# Nanobody variants against the putative septation protein SpoVG

The target was the bacterial putative septation protein SpoVG: MNITEVKIFPRAAAEGEDQKLKAYASITFDESFVVWGLKVIDGKNGLFVVMPSRKLSDGTFKDIAHPLNNETRGQIEKLVLDKYSNITQGSEERAQ

The starting nanobody, numbered sequentially rather than by an antibody scheme, was: QLQLVESGGGLVQAGGSLRLSCTASGFTYTMGWFRQGPGKEREFVASINFSGALINYADSVKGRFTISRDNAKNTLYLQMNSLKSEDTAVYYCAAALYYTGREATKEKDYEYWGKGTRVTVSS

Co-folded model of the target and the binder:
């Protein structure tokens, strides 16, 4: 199962909104299956990626789509964050 | 069913160090350490997400304890330095398969728990 496309939808948070949520993303597997609703979040030690999830009534989260092993989770995160960096780094370079 | 097995507990003098380990039998996303001292309720110690990009510590351990993980080995670590008598407790490894929010400090954020490892800090 191969990731064949990653799309990034950068988010500019307004004052008072969550400043840590940087983007939404989608990933496509084998040109045949898309998972939408991934998030790129600014952590204390860098960016990370969370799967699409639902917030439960007790304030906890549960993923509605997620990998079943560390290798796949790592691959998703790397590809999403690489794409995010390319989009935002390209914009920063162009603005200089 | 995911299983968590802690190790590395023991007796240590105040000012000393210990390193706790917790091996998971499968995939985890959020992992954390909790502890329960004699006659006390279990309390949050530290948490880490899958990549290490989000780490939290209880104020009582900041600067002395370091949480880390090795995803290739499915292992969580707690390096405990400058130990105090107040750190005497049973330390529990906890895990969730999902992102649990930025704080991840409550017992209900975690789905799986180890049996604990005892740490005794003597004066």
């Amino acid at each position: 199962m191969n990731i064949t496309e990653v799309k990034i939808f950068p988010r500019a948070a307004a004052e008072g909104e969550d400043q840590k949520l940087k983007a939404y993303a989608s990933i496509t597997f084998d040109e045949s299956f898309v998972v939408w609703g991934l998030k790129v979040i600014d952590g204390k030690n860098g960016l990370f990626v969370v799967m699409p999830s639902r917030k439960l009534s007790d304030g906890t989260f549960k993923d509605i789509a997620h990998p079943l092993n560390n290798e796949t989770r790592g691959q998703i995160e790397k590809l999403v964050l690489d794409k995010y960096s390319n989009i935002t780094q390209g914009s920063e370079e162009r603005a200089q | 069913q995911l299983q968590l097995v802690e190790s590395g507990g023991g007796l240590v003098q105040a000012g000393g160090s210990l390193r706790l380990s917790c091996t998971a039998s499968g995939f985890t996303y959020t992992m954390g350490w909790f502890r329960q001292g004699p006659g006390k309720e279990r309390e949050f110690v530290a948490s880490i997400n899958f990549s290490g990009a989000l780490i939290n510590y209880a104020d009582s351990v900041k600067g002395r304890f370091t949480i880390s993980r090795d995803n290739a080995k499915n292992t969580l670590y707690l390096q405990m330095n400058s130990l105090k008598s107040e750190d005497t407790a049973v330390y529990y490894c906890a895990a969730a398969l999902y992102y649990t929010g930025r704080e991840a400090t409550k017992e209900k954020d975690y789905e799986y728990w180890g049996k604990g490892t005892r740490v005794t800090v003597s004066s």

All structures and outcomes described here were computed, and none was measured.

## G to A at position 52, R to Y at position 102

Binder G52 made a backbone hydrogen bond to target N45. Binder R102 bonded to the target's D42 backbone and lay against K20, another positive residue. The pair was flagged for a predicted affinity gain and became the template, the design on which later mutations were made. Both bonds persisted, and Y102 spread across target K20, I41, G43 and K44. Broader packing and relief of charge repulsion may have helped, although neither mutation was tested alone.

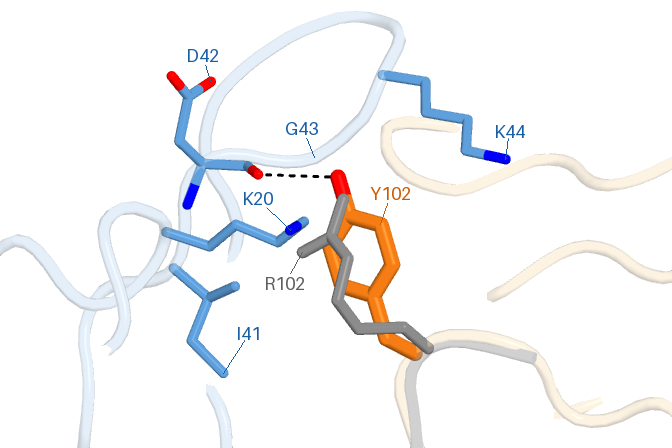
R to Y at position 102, with the old side chain gray, the new one orange and target K20, I41, D42, G43 and K44 blue. Each close-up shows one of several predicted models, with close polar atoms joined by dashes; the discussion ignores those that don't recur across predictions.

## F to D at position 27, A to D at 53, Y to W at 99

Binder F27 rested on target L68, N69 and N70, and binder Y99 on target I41, F48 and V50. Binder A53 paired backbones with target K44 and N45 and touched G46 and F48. What this variant did to modelled binding was reduce it sharply. No reliable complex emerged, perhaps because two charges entered closely packed sites.

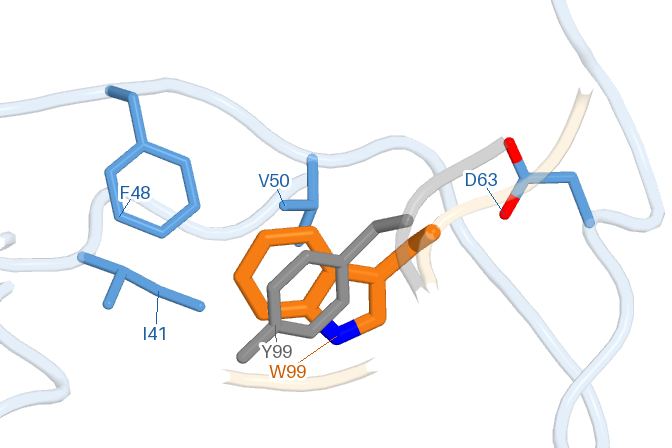
Y to W at position 99, overlaid on the template's pose, with target I41, F48, V50 and D63.

## A to Y at position 52, N to M at 56, Y to K at 98

Binder A52 and N56 hydrogen-bonded to target N45 and K44 respectively, while binder Y98 lay on target K62 and D63. In our computational screen, these mutations were predicted to weaken binding greatly. The binder's placement was uncertain, so no contact could be blamed.

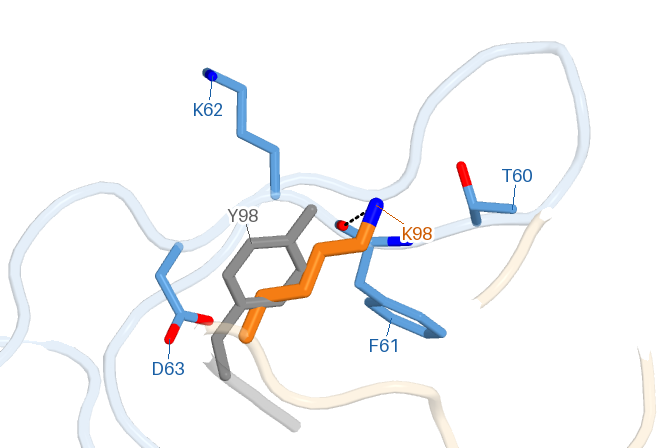
Y to K at position 98, with target T60 through D63.

## Y to R at position 29, I to L at 55, Y to F at 102

Binder Y29 bonded to the target's V49 backbone and leaned on R73. Binder I55 grazed target K44 and N45, and binder Y102 covered the target's K20 patch. The variant was flagged for a large predicted affinity loss. It found no dependable pose; arginine near target R73 may have been repelled.

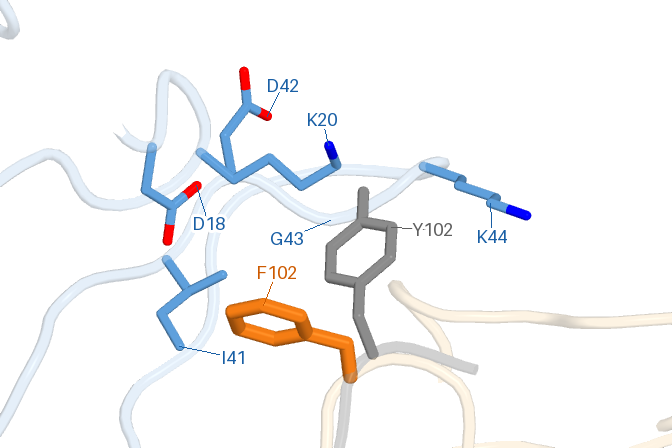
Y to F at position 102, overlaid on the template's pose, with target D18, K20 and I41 through K44.

## A to V at position 53, L to P at 54, Y to N at 102

Binder A53 and L54 both touched target F48, and binder Y102 lay along target I41 through K44. Relative to the template, predicted binding fell steeply. The complex was unresolved, possibly because proline distorted the neighbouring backbone pairing.

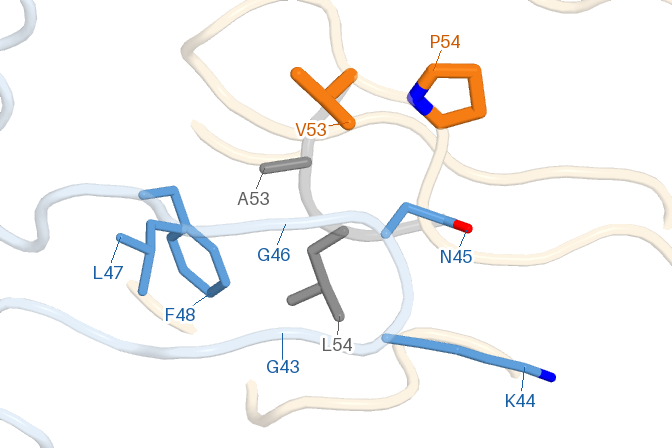
A to V at position 53 and L to P at 54, with target G43 through F48.

## F to I at position 27, F to D at 50

Binder F27 covered target L68 through N70, and binder F50 met the target's helix at N70 and R73. The screen predicted much weaker binding. No convincing pose remained, suggesting that at least one ring mattered.

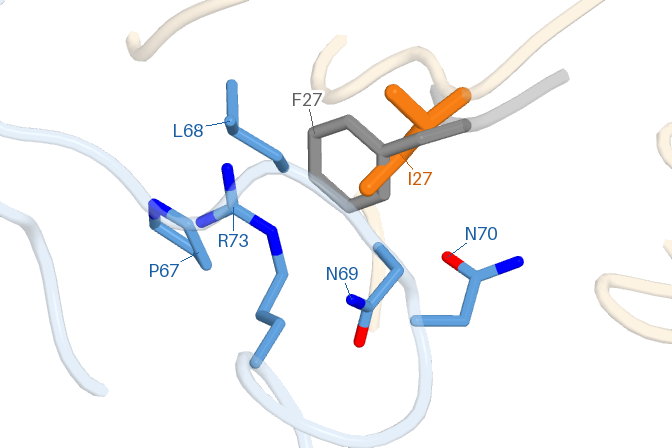
F to I at position 27, with target P67 through N70 and R73.

## L to S at position 54

Binder L54 sat against target F48. Its replacement was flagged for a large predicted affinity loss. Serine still reached F48, but binder Y99 lost target I41, and binder Y102 traded target D42 and G43 for D18. A small polar residue probably covered the ring poorly and unsettled nearby contacts.

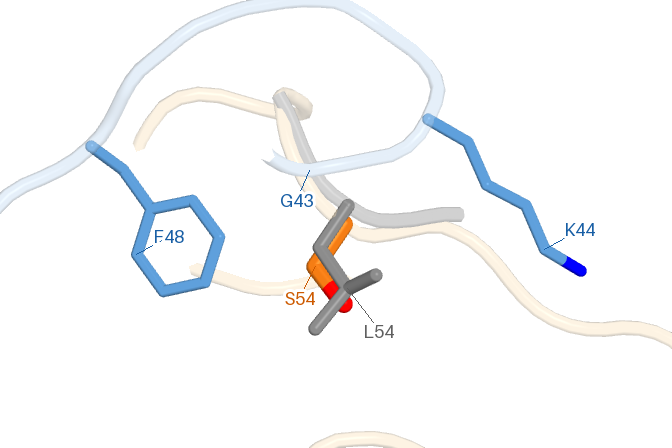
L to S at position 54, with target G43, K44 and F48.

## T to S at position 28

Binder T28 only brushed target N70. What the mutation did to predicted binding was essentially nothing, and it was not retained. Serine made no lasting contact, consistent with a peripheral position.

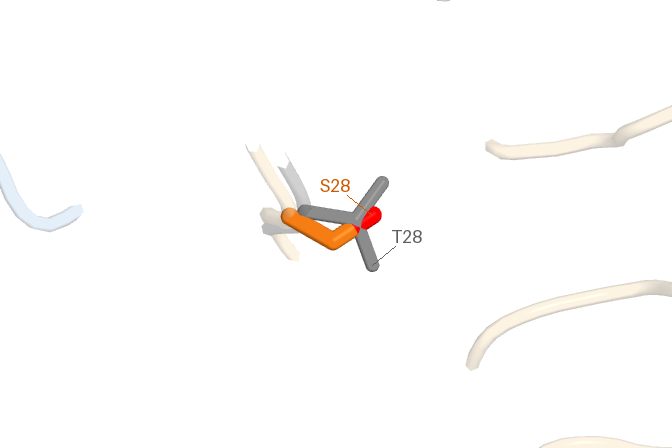
T to S at position 28, with no target residue near enough to draw.

## Y to H at position 98

Binder Y98 rested on target K62 and D63. Our screen predicted roughly unchanged binding, and the template stayed. Histidine kept both contacts, while binder E111 gained a salt bridge to target K62. Tyrosine itself thus seemed dispensable.

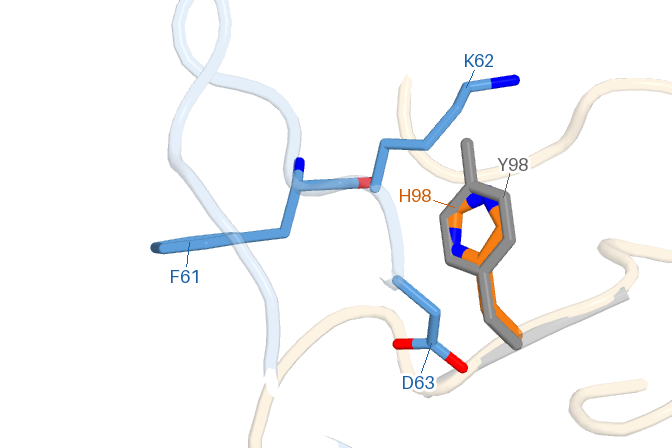
Y to H at position 98, with target F61, K62 and D63.

## A to N at position 53, K to T at 108

Binder A53 paired with the target's K44 and N45 backbone; binder K108 bonded to the target's D58 backbone and touched T60. The flag was a large predicted affinity loss. The binder could not be placed reliably, and either crowding at 53 or lost reach at 108 was a plausible cause.

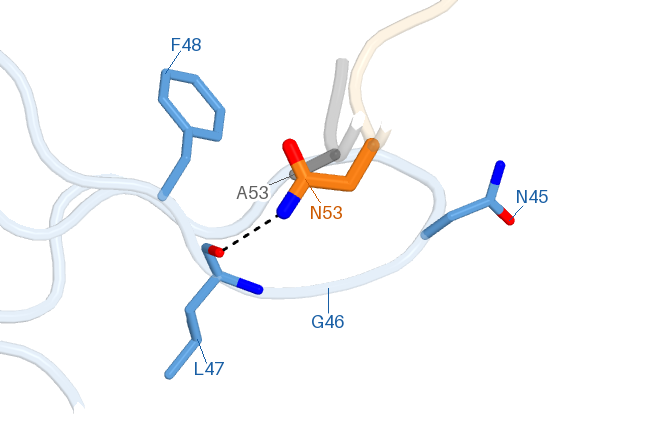
A to N at position 53, with target N45 through F48.

## T to A at position 28, Y to G at 98, Y to F at 99

Binder T28 skimmed target N70, while the two tyrosines covered target K62 and D63, and I41, F48 and V50, respectively. This variant reduced modelled binding. F99 kept its partners, but A28 had none and G98 scarcely reached D63. Binder E111 met target K62, and binder Y102 left target D42, G43 and K44 for D18. That rearrangement may have contributed, but no single mutation could be blamed.

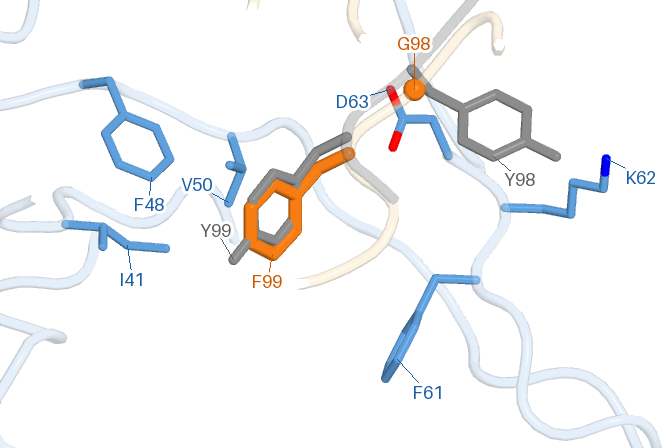
Y to F at position 99 and Y to G at 98, with target I41, F48, V50 and F61 through D63.

## Y to W at position 29, A to G at 53, Y to D at 102

All three original residues bonded to target backbone: Y29 at V49, A53 at K44 and N45, and Y102 at D42. The screen predicted severely weakened binding. With no trustworthy pose, the cause remained open.

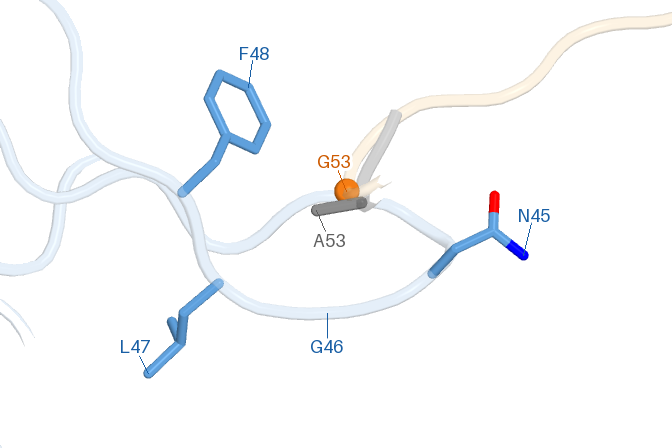
A to G at position 53, with target N45 through F48.

## L to F at position 54, Y to R at 102

Binder L54 contacted target F48, and binder Y102 spanned target K20, I41, G43 and K44. A large predicted affinity loss was flagged. No clear pose formed; phenylalanine may have been too bulky beside F48.

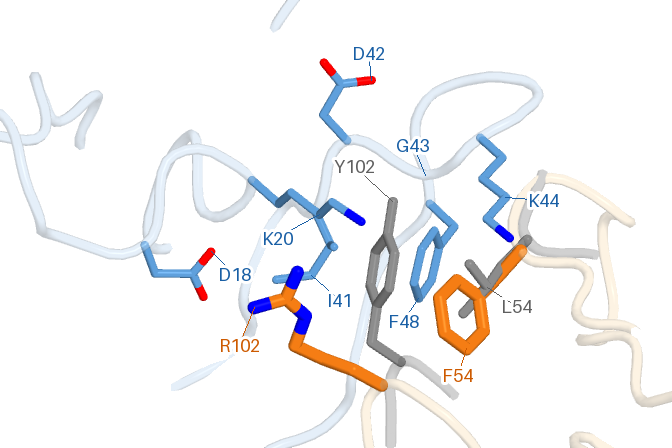
Y to R at position 102 and L to F at 54, with target D18, K20, I41 through K44 and F48.

## N to S at position 49, L to I at 54, Y to L at 99

Binder L54, Y99 and, marginally, N49 converged on target F48. The variant greatly reduced expected binding. Its placement was unresolved, hinting that this patch required shape as well as hydrophobicity.

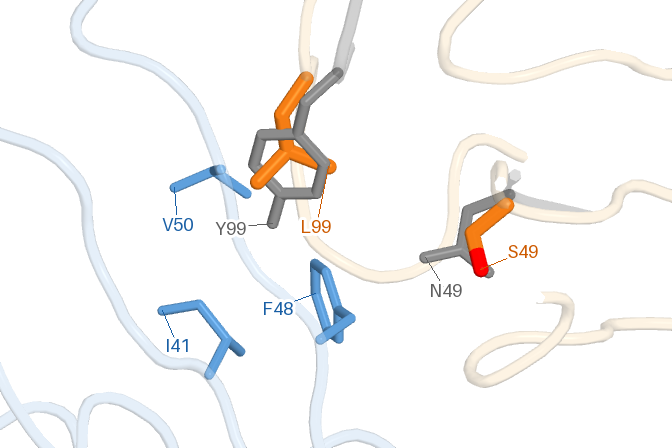
Y to L at position 99 and N to S at 49, with target I41, F48 and V50.

## F to H at position 50, S to Y at 51

Binder F50 lay on target N70 and R73, and binder S51 grazed target F48 and E77. Our screen predicted far weaker binding. No credible complex appeared, perhaps owing to polarity at 50 or bulk at 51.

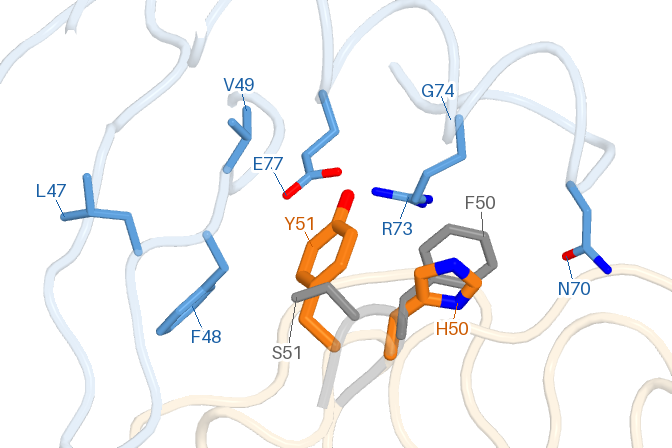
S to Y at position 51 and F to H at 50, with target L47 through V49, N70, R73, G74 and E77.

## Y to W at position 98, Y to I at 99

Binder Y98 faced target K62 and D63, and binder Y99 the target's hydrophobic I41, F48 and V50. The pair was flagged for a steep predicted affinity loss. No pose was dependable, and losing the ring at 99 offered one explanation.

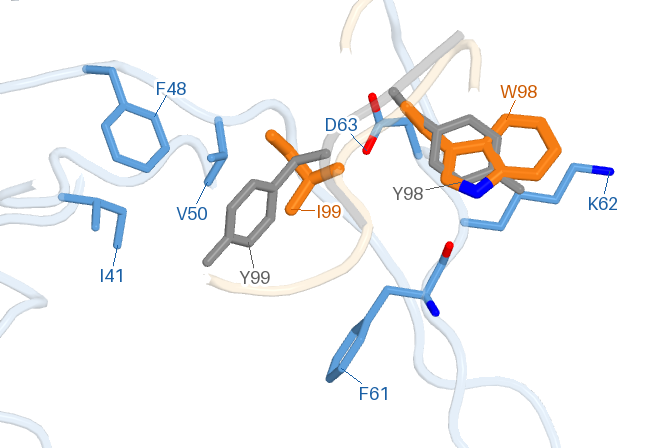
Y to I at position 99 and Y to W at 98, with target I41, F48, V50 and F61 through D63.

## L to I at position 97

Binder L97 hardly reached target R73. What this mutation did to predicted binding was improve it, and it entered the template. Isoleucine only brushed target H66 and R73, so the contacts did not clearly explain the gain.

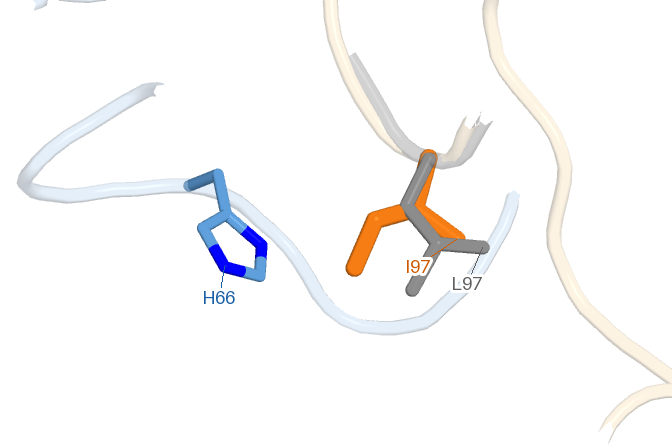
L to I at position 97, with target H66.

## F to W at position 50, Y to G at 98, Y to R at 102

Binder F50 touched target N70 and R73, binder Y98 touched target K62, D63 and H66, and binder Y102 covered the target's K20 patch. The screen predicted stronger binding, and all three mutations were carried forward. W50 hydrogen-bonded to target N70 and extended along the helix to G74 and E77, while binder I97 settled on target H66. G98 lost most contact, and R102 kept its bond to target D42 but again faced the like-charged K20. The larger indole plausibly outweighed these losses, although its effect was not isolated.

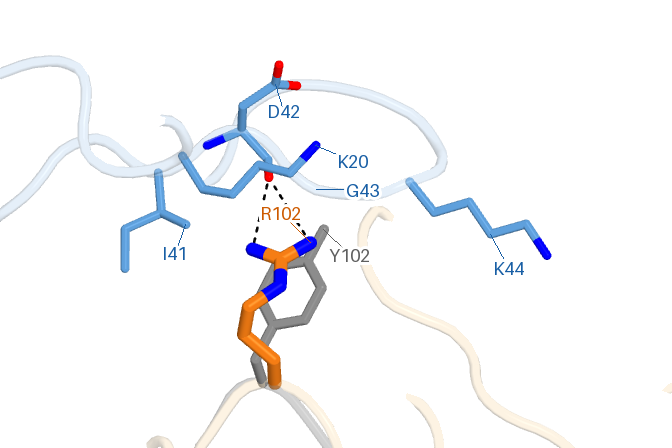
Y to R at position 102, with target K20 and I41 through K44.

## W to L at position 50

Binder W50 spanned target N70, R73, G74 and E77. The mutation was flagged for a large predicted affinity loss. Leucine retained only R73, and binder Y29 lost its bond to target V49, suggesting that the helix needed a broad aromatic partner.

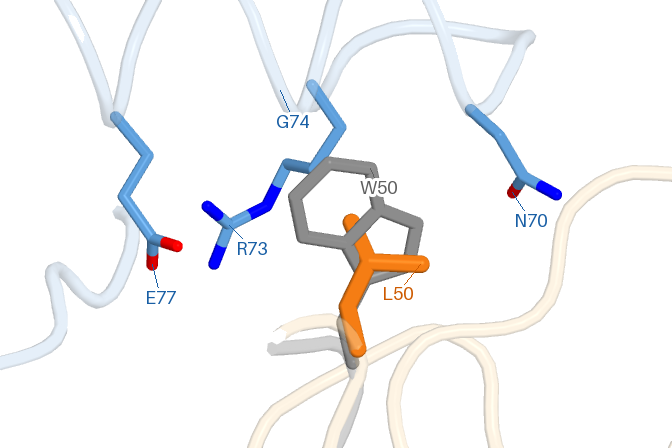
W to L at position 50, with target N70, R73, G74 and E77.

## The final design and the preferences of SpoVG

The best design differed from the start by W50, A52, I97 and G98. It was predicted to bind far better, with moderate confidence in its interface: QLQLVESGGGLVQAGGSLRLSCTASGFTYTMGWFRQGPGKEREFVASINWSAALINYADSVKGRFTISRDNAKNTLYLQMNSLKSEDTAVYYCAAAIGYTGREATKEKDYEYWGKGTRVTVSS

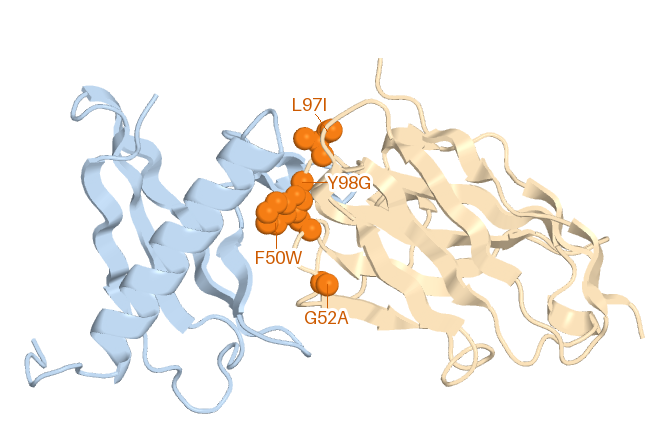
The final complex, with the target pale blue, the binder pale orange and side chains differing from the start as orange spheres.

The predictions favored a large aromatic at binder position 50, against the target's helix, and leucine at 54, against target F48; single mutations supported the importance of both. Combined mutations suggested, less directly, keeping binder F27 and Y29 near target R73, alanine at 53 for backbone pairing, and tyrosine at 99 over target I41, F48 and V50. Isoleucine was preferred to leucine at 97. Binder positions 28 and 98 tolerated some change, and improved designs carried either tyrosine or arginine at 102. The predictions disfavored a smaller aliphatic residue at 50, a small polar one at 54, and every combination that replaced binder F27, Y29, A53, L54 or Y99.